Engineer: The target is a stress-response A/B barrel domain-containing protein from Rhodobacterales: MIRHIAFFSAIDPNDLDEIEAGLWILKDNPHALRFSVARNLAVDEIPGPHPDFVVMADIKDTAALAAYKAHPLYAESIRRVRPLRDIRVAADLMVEDPS

The starting binder is a nanobody: EVQLVESGGGLVQAGGSLRLFCAASGFTYSKAESAWLRQAPGKRREWVADIEPDGDIYYADSVKDRFTISRDNAKNTVSLQMNSLKPEDTAIYFCARENVEYIGGIINIAGARRYWGQGTQVTVSS

Modelled complex:
């Protein structure tokens, strides 16, 4: 199983709610077995810019990850979020199935 | 030192074409995401197009099929070919690029930041 993790930041903090909503539409992507969006608690004192959001999706395999990115909801999330976000950094982890 | 420099802006008649260039220097990772944004007077900054490190390309609906983003890694440049220009395309065009720091082969998210160019003016007359 693949755990897809993405970090996002906003250009303008007034757009945080709109970005969050645009990320949450991915919950209905059928290739996301689990899905969440969370705001960064911002409790880490390491200097530098910090992301505003963390997105996590559990996806079956690399074929499903490709299908996740090809899904119309992925394109719609991009259309809503990309005008407003600044940083996007993503990683894909191999994890064991939950059972 | 990190720099982004836009060029290729100017005055053009509606229906015409322009090609913008963004030259990058001082970046530590050449496969970072690159984007074009624009700002018309009195309006919020608007995303136009971007190209991801893996080569995936995305366009705003208002420019789709008229604009083409491309990247030349050998020249460390990103360009925007703008065809069928409309008066609505009049704006200052900015390029933006992520610089992501790697320490010991590990991405440093806290050191990640986006750099912006000074902008180049595009004016489309009717």
């Amino acid at each position: 199983m693949i755990r897809h993790i993405a970090f996002f930041s906003a250009i303008d903090p007034n757009d945080l709610d709109e970005i969050e909503a645009g990320l949450w539409i991915l919950k209905d992507n059928p290739h996301a077995l689990r899905f969440s969006v969370a705001r960064n608690l911002a409790v880490d004192e390491i200097p530098g810019p910090h992301p505003d959001f963390v997105v996590m999706a559990d996806i079956k395999d690399t074929a499903a990850l490709a299908a996740y990115k090809a899904h119309p909801l992925y394109a719609e999330s991009i259309r809503r979020v990309r005008p407003l976000r600044d940083i996007r950094v993503a990683a894909d982890l191999m994890v064991e199935d939950p059972s | 030192e990190v720099q982004l420099v836009e060029s290729g802006g100017g005055l053009v008649q509606a229906g015409g074409s322009l090609r913008l260039f963004c030259a990058a220097s001082g970046f530590t990772y050449s496969k970072a995401e690159s984007a074009w944004l624009r700002q018309a007077p009195g309006k919020r900054r608007e995303w136009v197009a971007d190209i991801e490190p893996d080569g995936d390309i995305y366009y705003a609906d208002s420019v789709k099929d008229r604009f083409t983003i491309s990247r030349d890694n050998a020249k460390n440049t990103v360009s925007l070919q703008m065809n069928s220009l409309k008066p609505e395309d009049t704006a200052i065009y900015f390029c933006a690029r992520e610089n992501v720091e790697y320490i010991g082969g590990i991405i440093n998210i806290a050191g990640a930041r986006r750099y912006w160019g000074q902008g180049t003016q595009v004016t489309v007359s009717s």

Where do they meet?

Analyst: The site centres on a target helix and strand, from about Tyr74 to Val89. The binder's Glu33, Asp50 and Glu52 face the target's Arg82, Arg85 and Arg88, its Trp47 and Tyr58 rest on the helix, and CDR3 meets the strand. Numbering is sequential along each chain, without an antibody scheme. All structures and effects here come from computation, not from experiment.

Engineer: What does A110W do in CDR3?

Analyst: It is predicted to be harmless but no improvement, so it is not kept. Ala110 only grazes the target from Ile46 to Pro49. Tryptophan reaches the target's His50, and binder Tyr58 gains contact with target Tyr74, but binder Ile109 leaves target Phe7. These changes may cancel out.

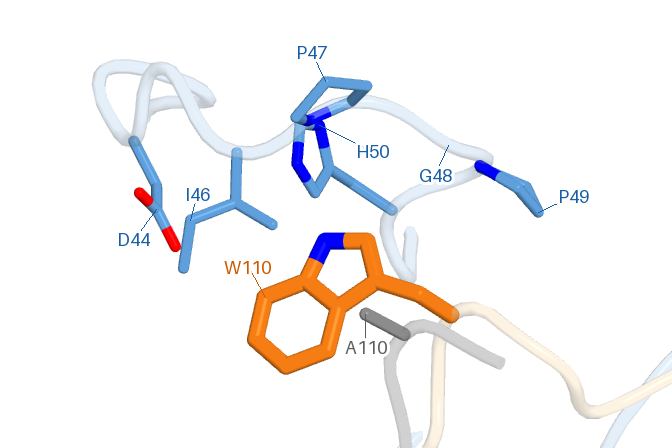
A110W near target Ile46, Pro49 and His50, with the old side chain gray, the new one orange and target residues blue. The close-ups each come from a single predicted structure, whose polar contacts are dashed; the text goes by what most predictions agree on, which may be fewer bonds.

Engineer: And E98W, in the same loop?

Analyst: That is predicted to be harmful. Glu98 hydrogen-bonds to the backbone of target Arg88, while the tryptophan variant has no reliable placement on the target. The large ring may be a poor fit beside that strand.

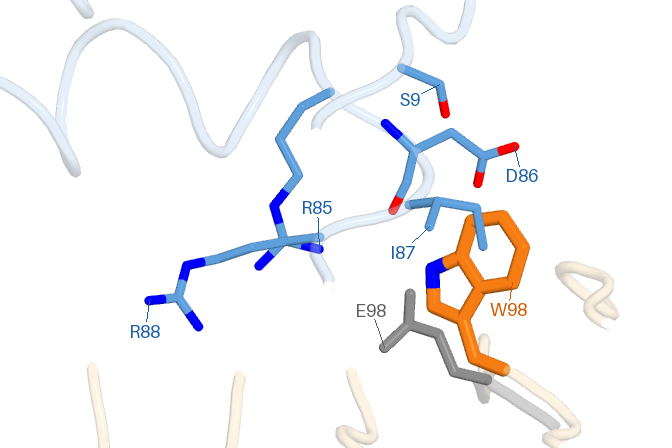
E98W overlaid on the earlier pose, near target Asp86, Ile87 and Arg88.

Engineer: What about R114W, also in CDR3?

Analyst: This substitution is predicted to be helpful, and the variant becomes the current lead. Arg114 forms a salt bridge with target Asp86 and bonds to the backbone of target Arg85, but sits close to that arginine's positive charge. Tryptophan lies against the target's Arg82, Arg85 and Asp86 and hydrogen-bonds to the Asp86 backbone. Relief of repulsion and broader packing plausibly outweigh the losses, which include the salt bridge and the hydrogen bond from binder Glu98.

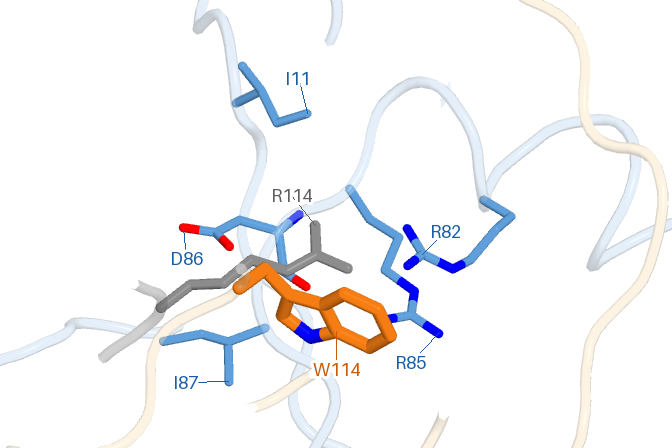
R114W beside target Arg82, Arg85 and Asp86.

Engineer: How does D50P/Y58R fare in CDR2?

Analyst: The pair is predicted to be very harmful. In the current lead, Asp50 pairs with target Arg82, and Tyr58 rests on target Tyr74 and Ile78. The variant cannot be placed with confidence. Losing an acid, constraining the backbone with proline and adding positive charge could each contribute.

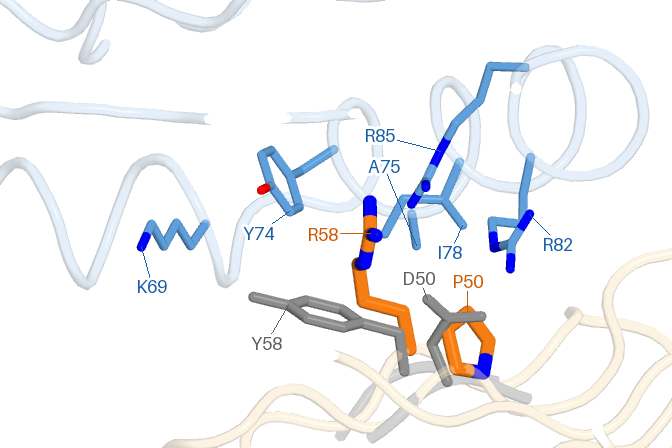
D50P/Y58R overlaid on the earlier pose, near target Tyr74, Ile78 and Arg82.

Engineer: What happens with A96Q, at the base of CDR3?

Analyst: It is predicted to be harmful. Ala96 hardly reaches target Arg82, whereas glutamine hydrogen-bonds to it. The contacts therefore do not explain the decline, and alanine stays.

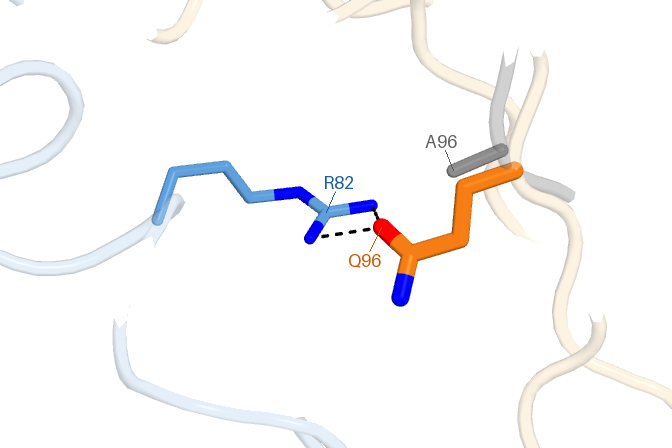
A96Q beside target Arg82.

Engineer: And A35Y in CDR1?

Analyst: A strongly harmful effect is predicted. Ala35 also lies just within reach of target Arg82, and with tyrosine no dependable complex emerges. Together with position 96, this suggests there is little spare room around that arginine.

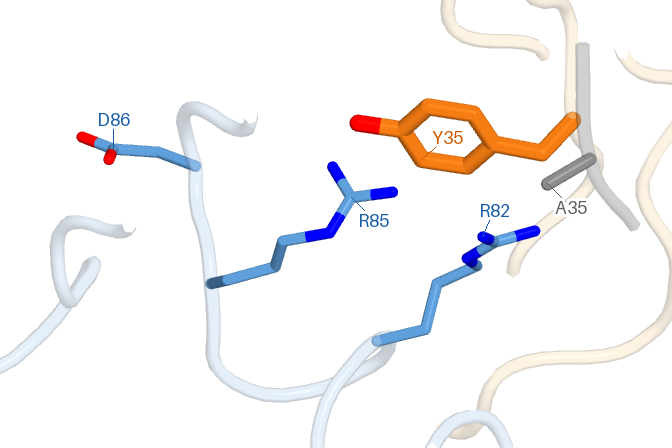
A35Y near target Arg82, Arg85 and Asp86.

Engineer: What does D50W do?

Analyst: It is predicted to be very harmful. Tryptophan removes the charge that pairs Asp50 with target Arg82, and the binding geometry becomes uncertain. Position 50 is thus sensitive on its own, though either lost charge or added bulk could be responsible.

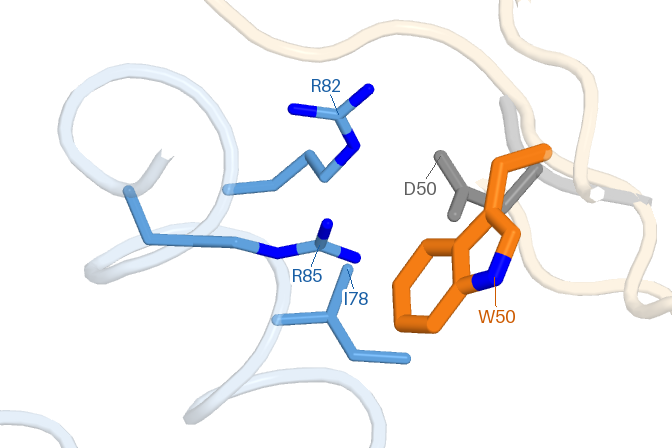
D50W overlaid on the earlier pose, near target Ile78, Arg82 and Arg85.

Engineer: How about E33Y in CDR1?

Analyst: This too is predicted to be very harmful. In the current lead, Glu33 forms salt bridges with the target's Arg82, Arg85 and Arg88. The tyrosine variant finds no convincing fit, probably because a neutral ring cannot balance that cluster of positive charge.

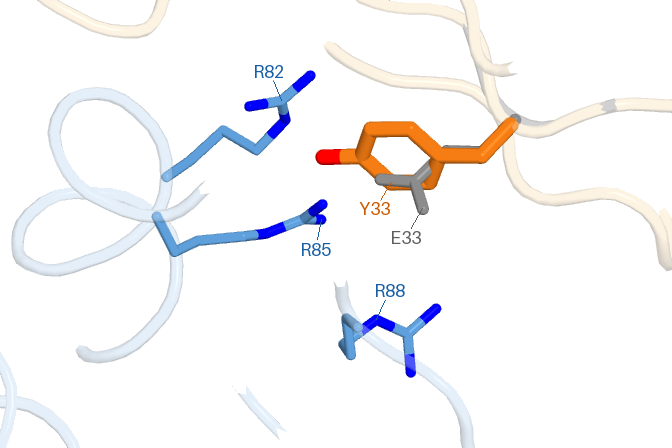
E33Y overlaid on the earlier pose, facing target Arg82, Arg85 and Arg88.

Engineer: What comes of E98Q/I107P in CDR3?

Analyst: The combination is predicted to be helpful, and both substitutions join Trp114 in the current lead. Glu98 has only a glancing contact with target Arg88 by this stage, and glutamine restores the hydrogen bond to its backbone. An amide has similar reach to the acid and can donate as well as accept hydrogen bonds. Neither residue at binder position 107 touches the target consistently, but proline might shape the loop, so the credit cannot be assigned.

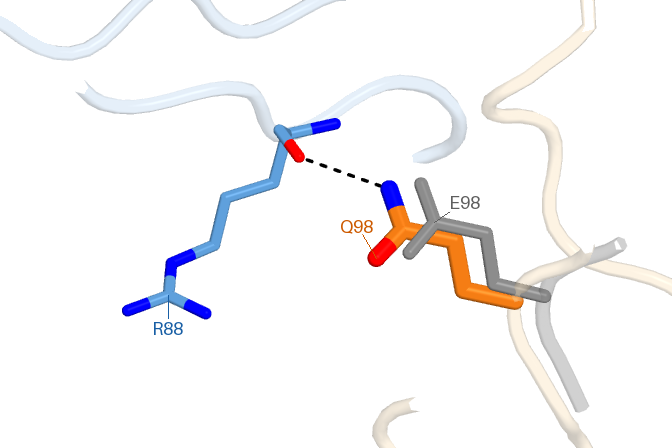
E98Q beside target Arg88.

Engineer: And E52Q in CDR2?

Analyst: Here the prediction is harmful. In the current lead, Glu52 forms salt bridges with target Arg82 and Arg88. Glutamine merely brushes Arg88, and binder Glu33 loses its own bridge to that residue. Since the size hardly changes, the missing charge is the likely cause.

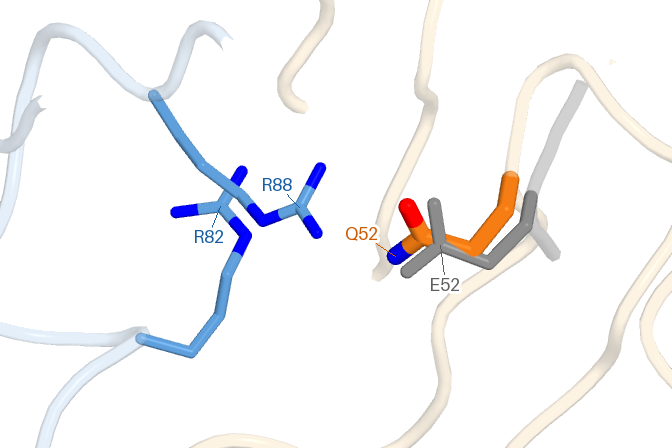
E52Q near target Arg82 and Arg88.

Engineer: What does E33M do?

Analyst: It is predicted to be very harmful. Methionine cannot replace the salt bridges from Glu33 to the target's arginines, and no trustworthy arrangement results. A flexible chain fails as the tyrosine ring does, which points to charge more than shape.

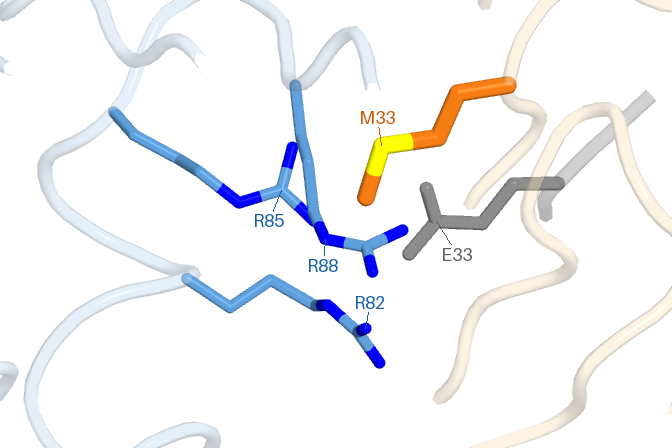
E33M facing target Arg82, Arg85 and Arg88.

Engineer: How does D54Q fare in CDR2?

Analyst: It is predicted to be harmless, with no real gain, and the current lead stands. Aspartate and glutamine both only skim target Lys69, so this acid seems to lie at the rim of the interface.

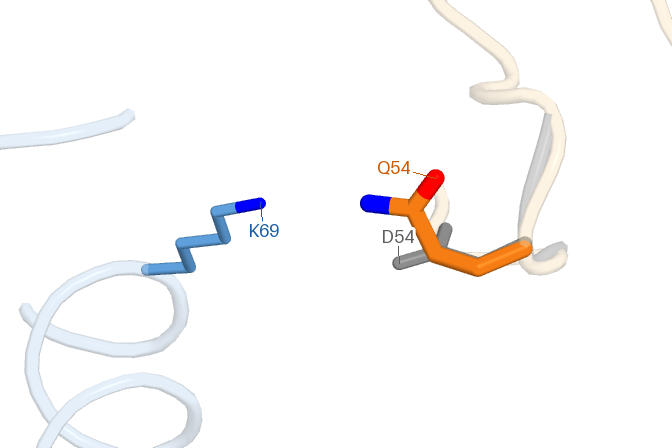
D54Q near target Lys69.

Engineer: What about E33Y now that the binder carries Gln98 and Pro107?

Analyst: Again it is predicted to be very harmful. The same salt bridges to the target's arginines are given up, and the variant has no reliable placement. The altered CDR3 apparently cannot compensate.

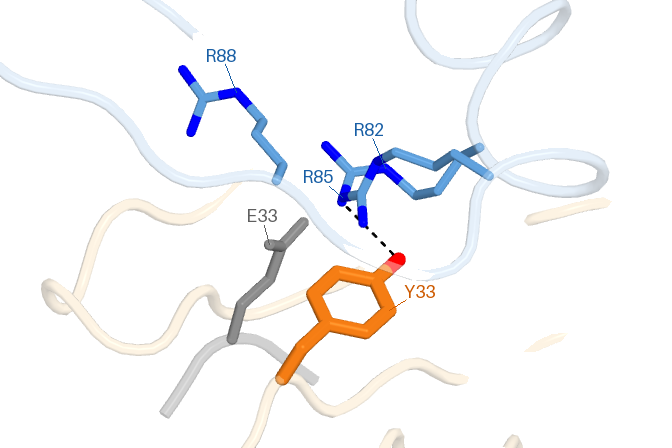
E33Y beside target Arg82, Arg85 and Arg88.

Engineer: And E33W/D50Q?

Analyst: Together they are predicted to be very harmful. Both original acids pair with target Arg82, and Glu33 also reaches target Arg85 and Arg88. With both neutralised, the complex cannot be modelled confidently. That fits the other substitutions at these positions, although it does not isolate the effect of Gln50.

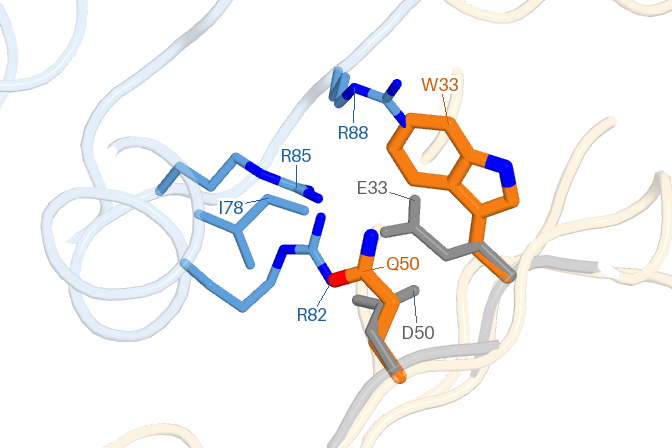
E33W/D50Q overlaid on the earlier pose, near target Arg82, Arg85 and Arg88.

Engineer: What happens with Q98L/W114R?

Analyst: The predicted effect is strongly harmful. Leu98 lies against target Ile87 and Arg88 but lacks glutamine's bond to the backbone. Arg114 regains the salt bridge with target Asp86, giving up tryptophan's backbone bonding there and its contact with target Arg82. Elsewhere, CDR3 gains packing on target Val89 and Phe7, while binder Glu33 loses target Arg88 and binder Tyr58 loses a bond to the backbone of target Lys69. The extra packing seems not to repay these losses, but neither substitution can be blamed alone.

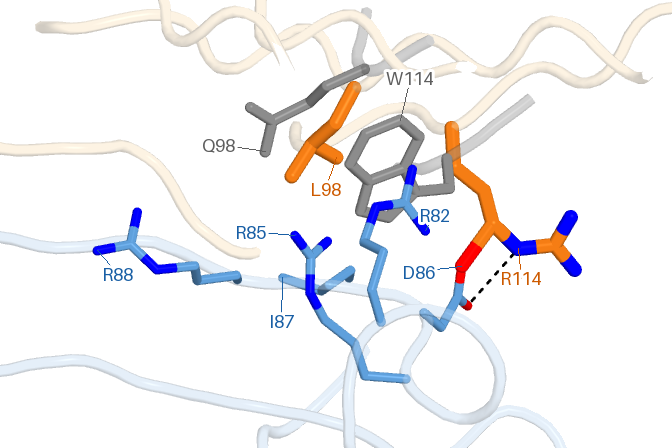
Q98L/W114R near target Arg82, Asp86, Ile87 and Arg88.

Engineer: How about I109F/A110K in CDR3?

Analyst: This variant is predicted to be harmless, about level with the current lead, and is not carried forward. Phe109 keeps isoleucine's contact with target Val89 and adds target Pro49. Ala110 only grazes that proline, and Lys110 finds no lasting partner. This stretch appears tolerant of larger side chains.

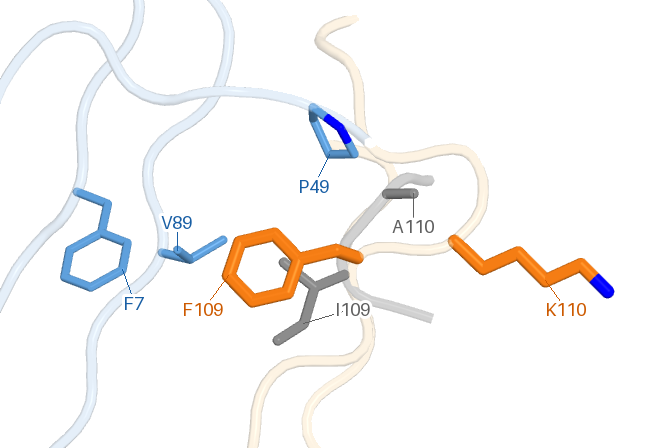
I109F/A110K near target Phe7, Pro49 and Val89.

Engineer: What does W114H do?

Analyst: It is predicted to be very helpful, and His114 enters the current lead. Like tryptophan, histidine rests against target Asp86 and bonds to its backbone, but it also hydrogen-bonds to the side chains of target Arg82 and Asp86. Binder Leu37 now meets Arg82, and binder Gln98 and Ala112 settle against target Ile87. A smaller ring that can donate and accept hydrogen bonds may suit this spot between opposite charges. The gain comes even though binder Glu33 and Glu52 lose their bridges to target Arg88, and binder Tyr58 its bond to target Lys69.

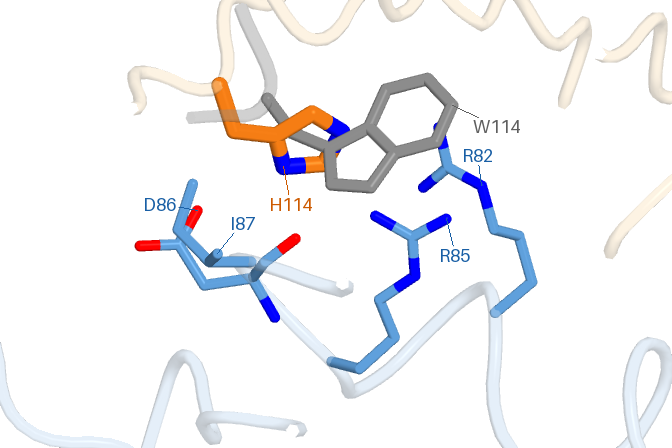
W114H beside target Arg82, Arg85, Asp86 and Ile87.

Engineer: And D54M in CDR2?

Analyst: The prediction is harmless but without benefit, so Asp54 stays. Its faint contact with target Lys69 disappears with methionine. Binder Tyr102 gains a hydrogen bond to the backbone of target Ala90, while binder Ala112 leaves target Ile87. Position 54 again looks peripheral.

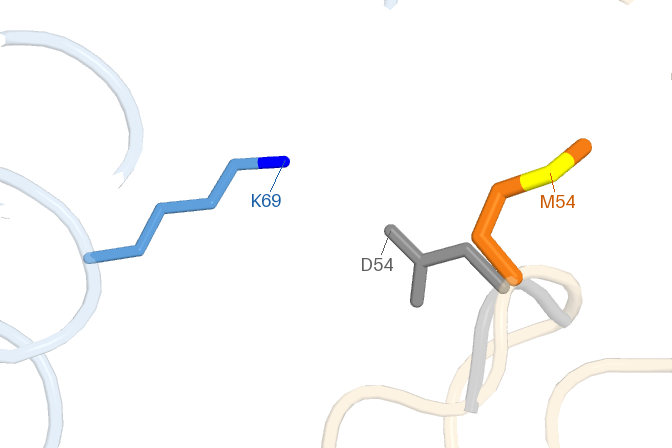
D54M near target Lys69.

Engineer: What about Y58D in that loop?

Analyst: It is predicted to be very harmful. Aspartate still touches target Tyr74 and Ile78, binder Glu52 gains bonds to target Lys69 and Tyr74, and binder Gln98 adds packing on target Arg88. The contacts alone do not explain the drop. A small charged group probably covers that hydrophobic patch poorly compared with an aromatic ring, and is costly to strip of water.

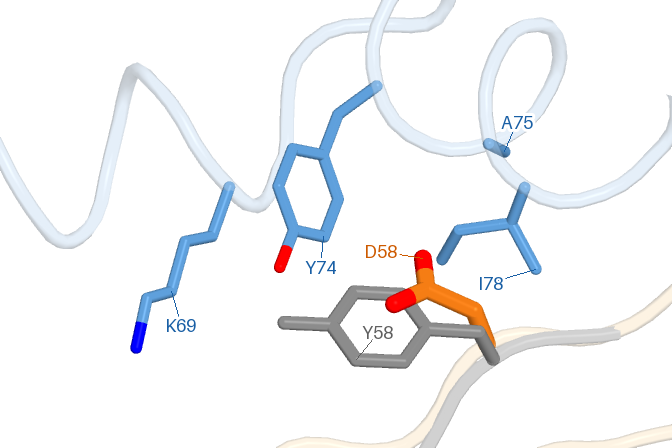
Y58D near target Lys69, Tyr74 and Ile78.

Engineer: Which design comes out best overall?

Analyst: The one carrying E98Q/I107P/R114H relative to the start, with a confidently modelled interface that is predicted to be far better: EVQLVESGGGLVQAGGSLRLFCAASGFTYSKAESAWLRQAPGKRREWVADIEPDGDIYYADSVKDRFTISRDNAKNTVSLQMNSLKPEDTAIYFCARQNVEYIGGIPNIAGARHYWGQGTQVTVSS

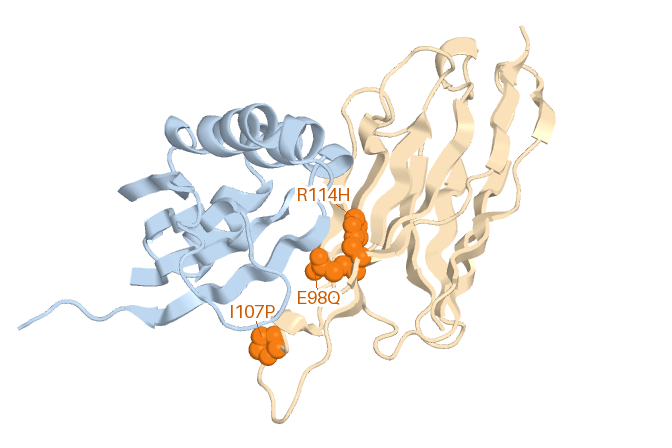
The whole final complex, with the target pale blue, the binder pale orange and side chains that differ from the start as orange spheres.

Engineer: What does this target want from a binder?

Analyst: The predictions favor acids facing the target's Arg82 and Arg85, above all binder Glu33 and Asp50, with glutamate also preferred over glutamine at position 52. At binder position 114, between target Arg82 and Asp86, they favor histidine over tryptophan, and tryptophan over arginine. Binder Gln98 bonds to the backbone of the target strand, though its benefit is seen only together with Pro107. The target's Tyr74 and Ile78 appear to want an aromatic partner at binder position 58. Binder Trp47 and Leu37 also cover the helix, but no variant tests them.

The predictions argue against removing those acids or that tyrosine, enlarging binder Ala35 or Ala96, and placing tryptophan at position 98. Binder positions 54, 109 and 110 tolerate the substitutions tried but gain nothing from them. The favored binder matches the arginine cluster in charge, leaves it room, and offers compact hydrogen-bonding side chains to the neighbouring strand.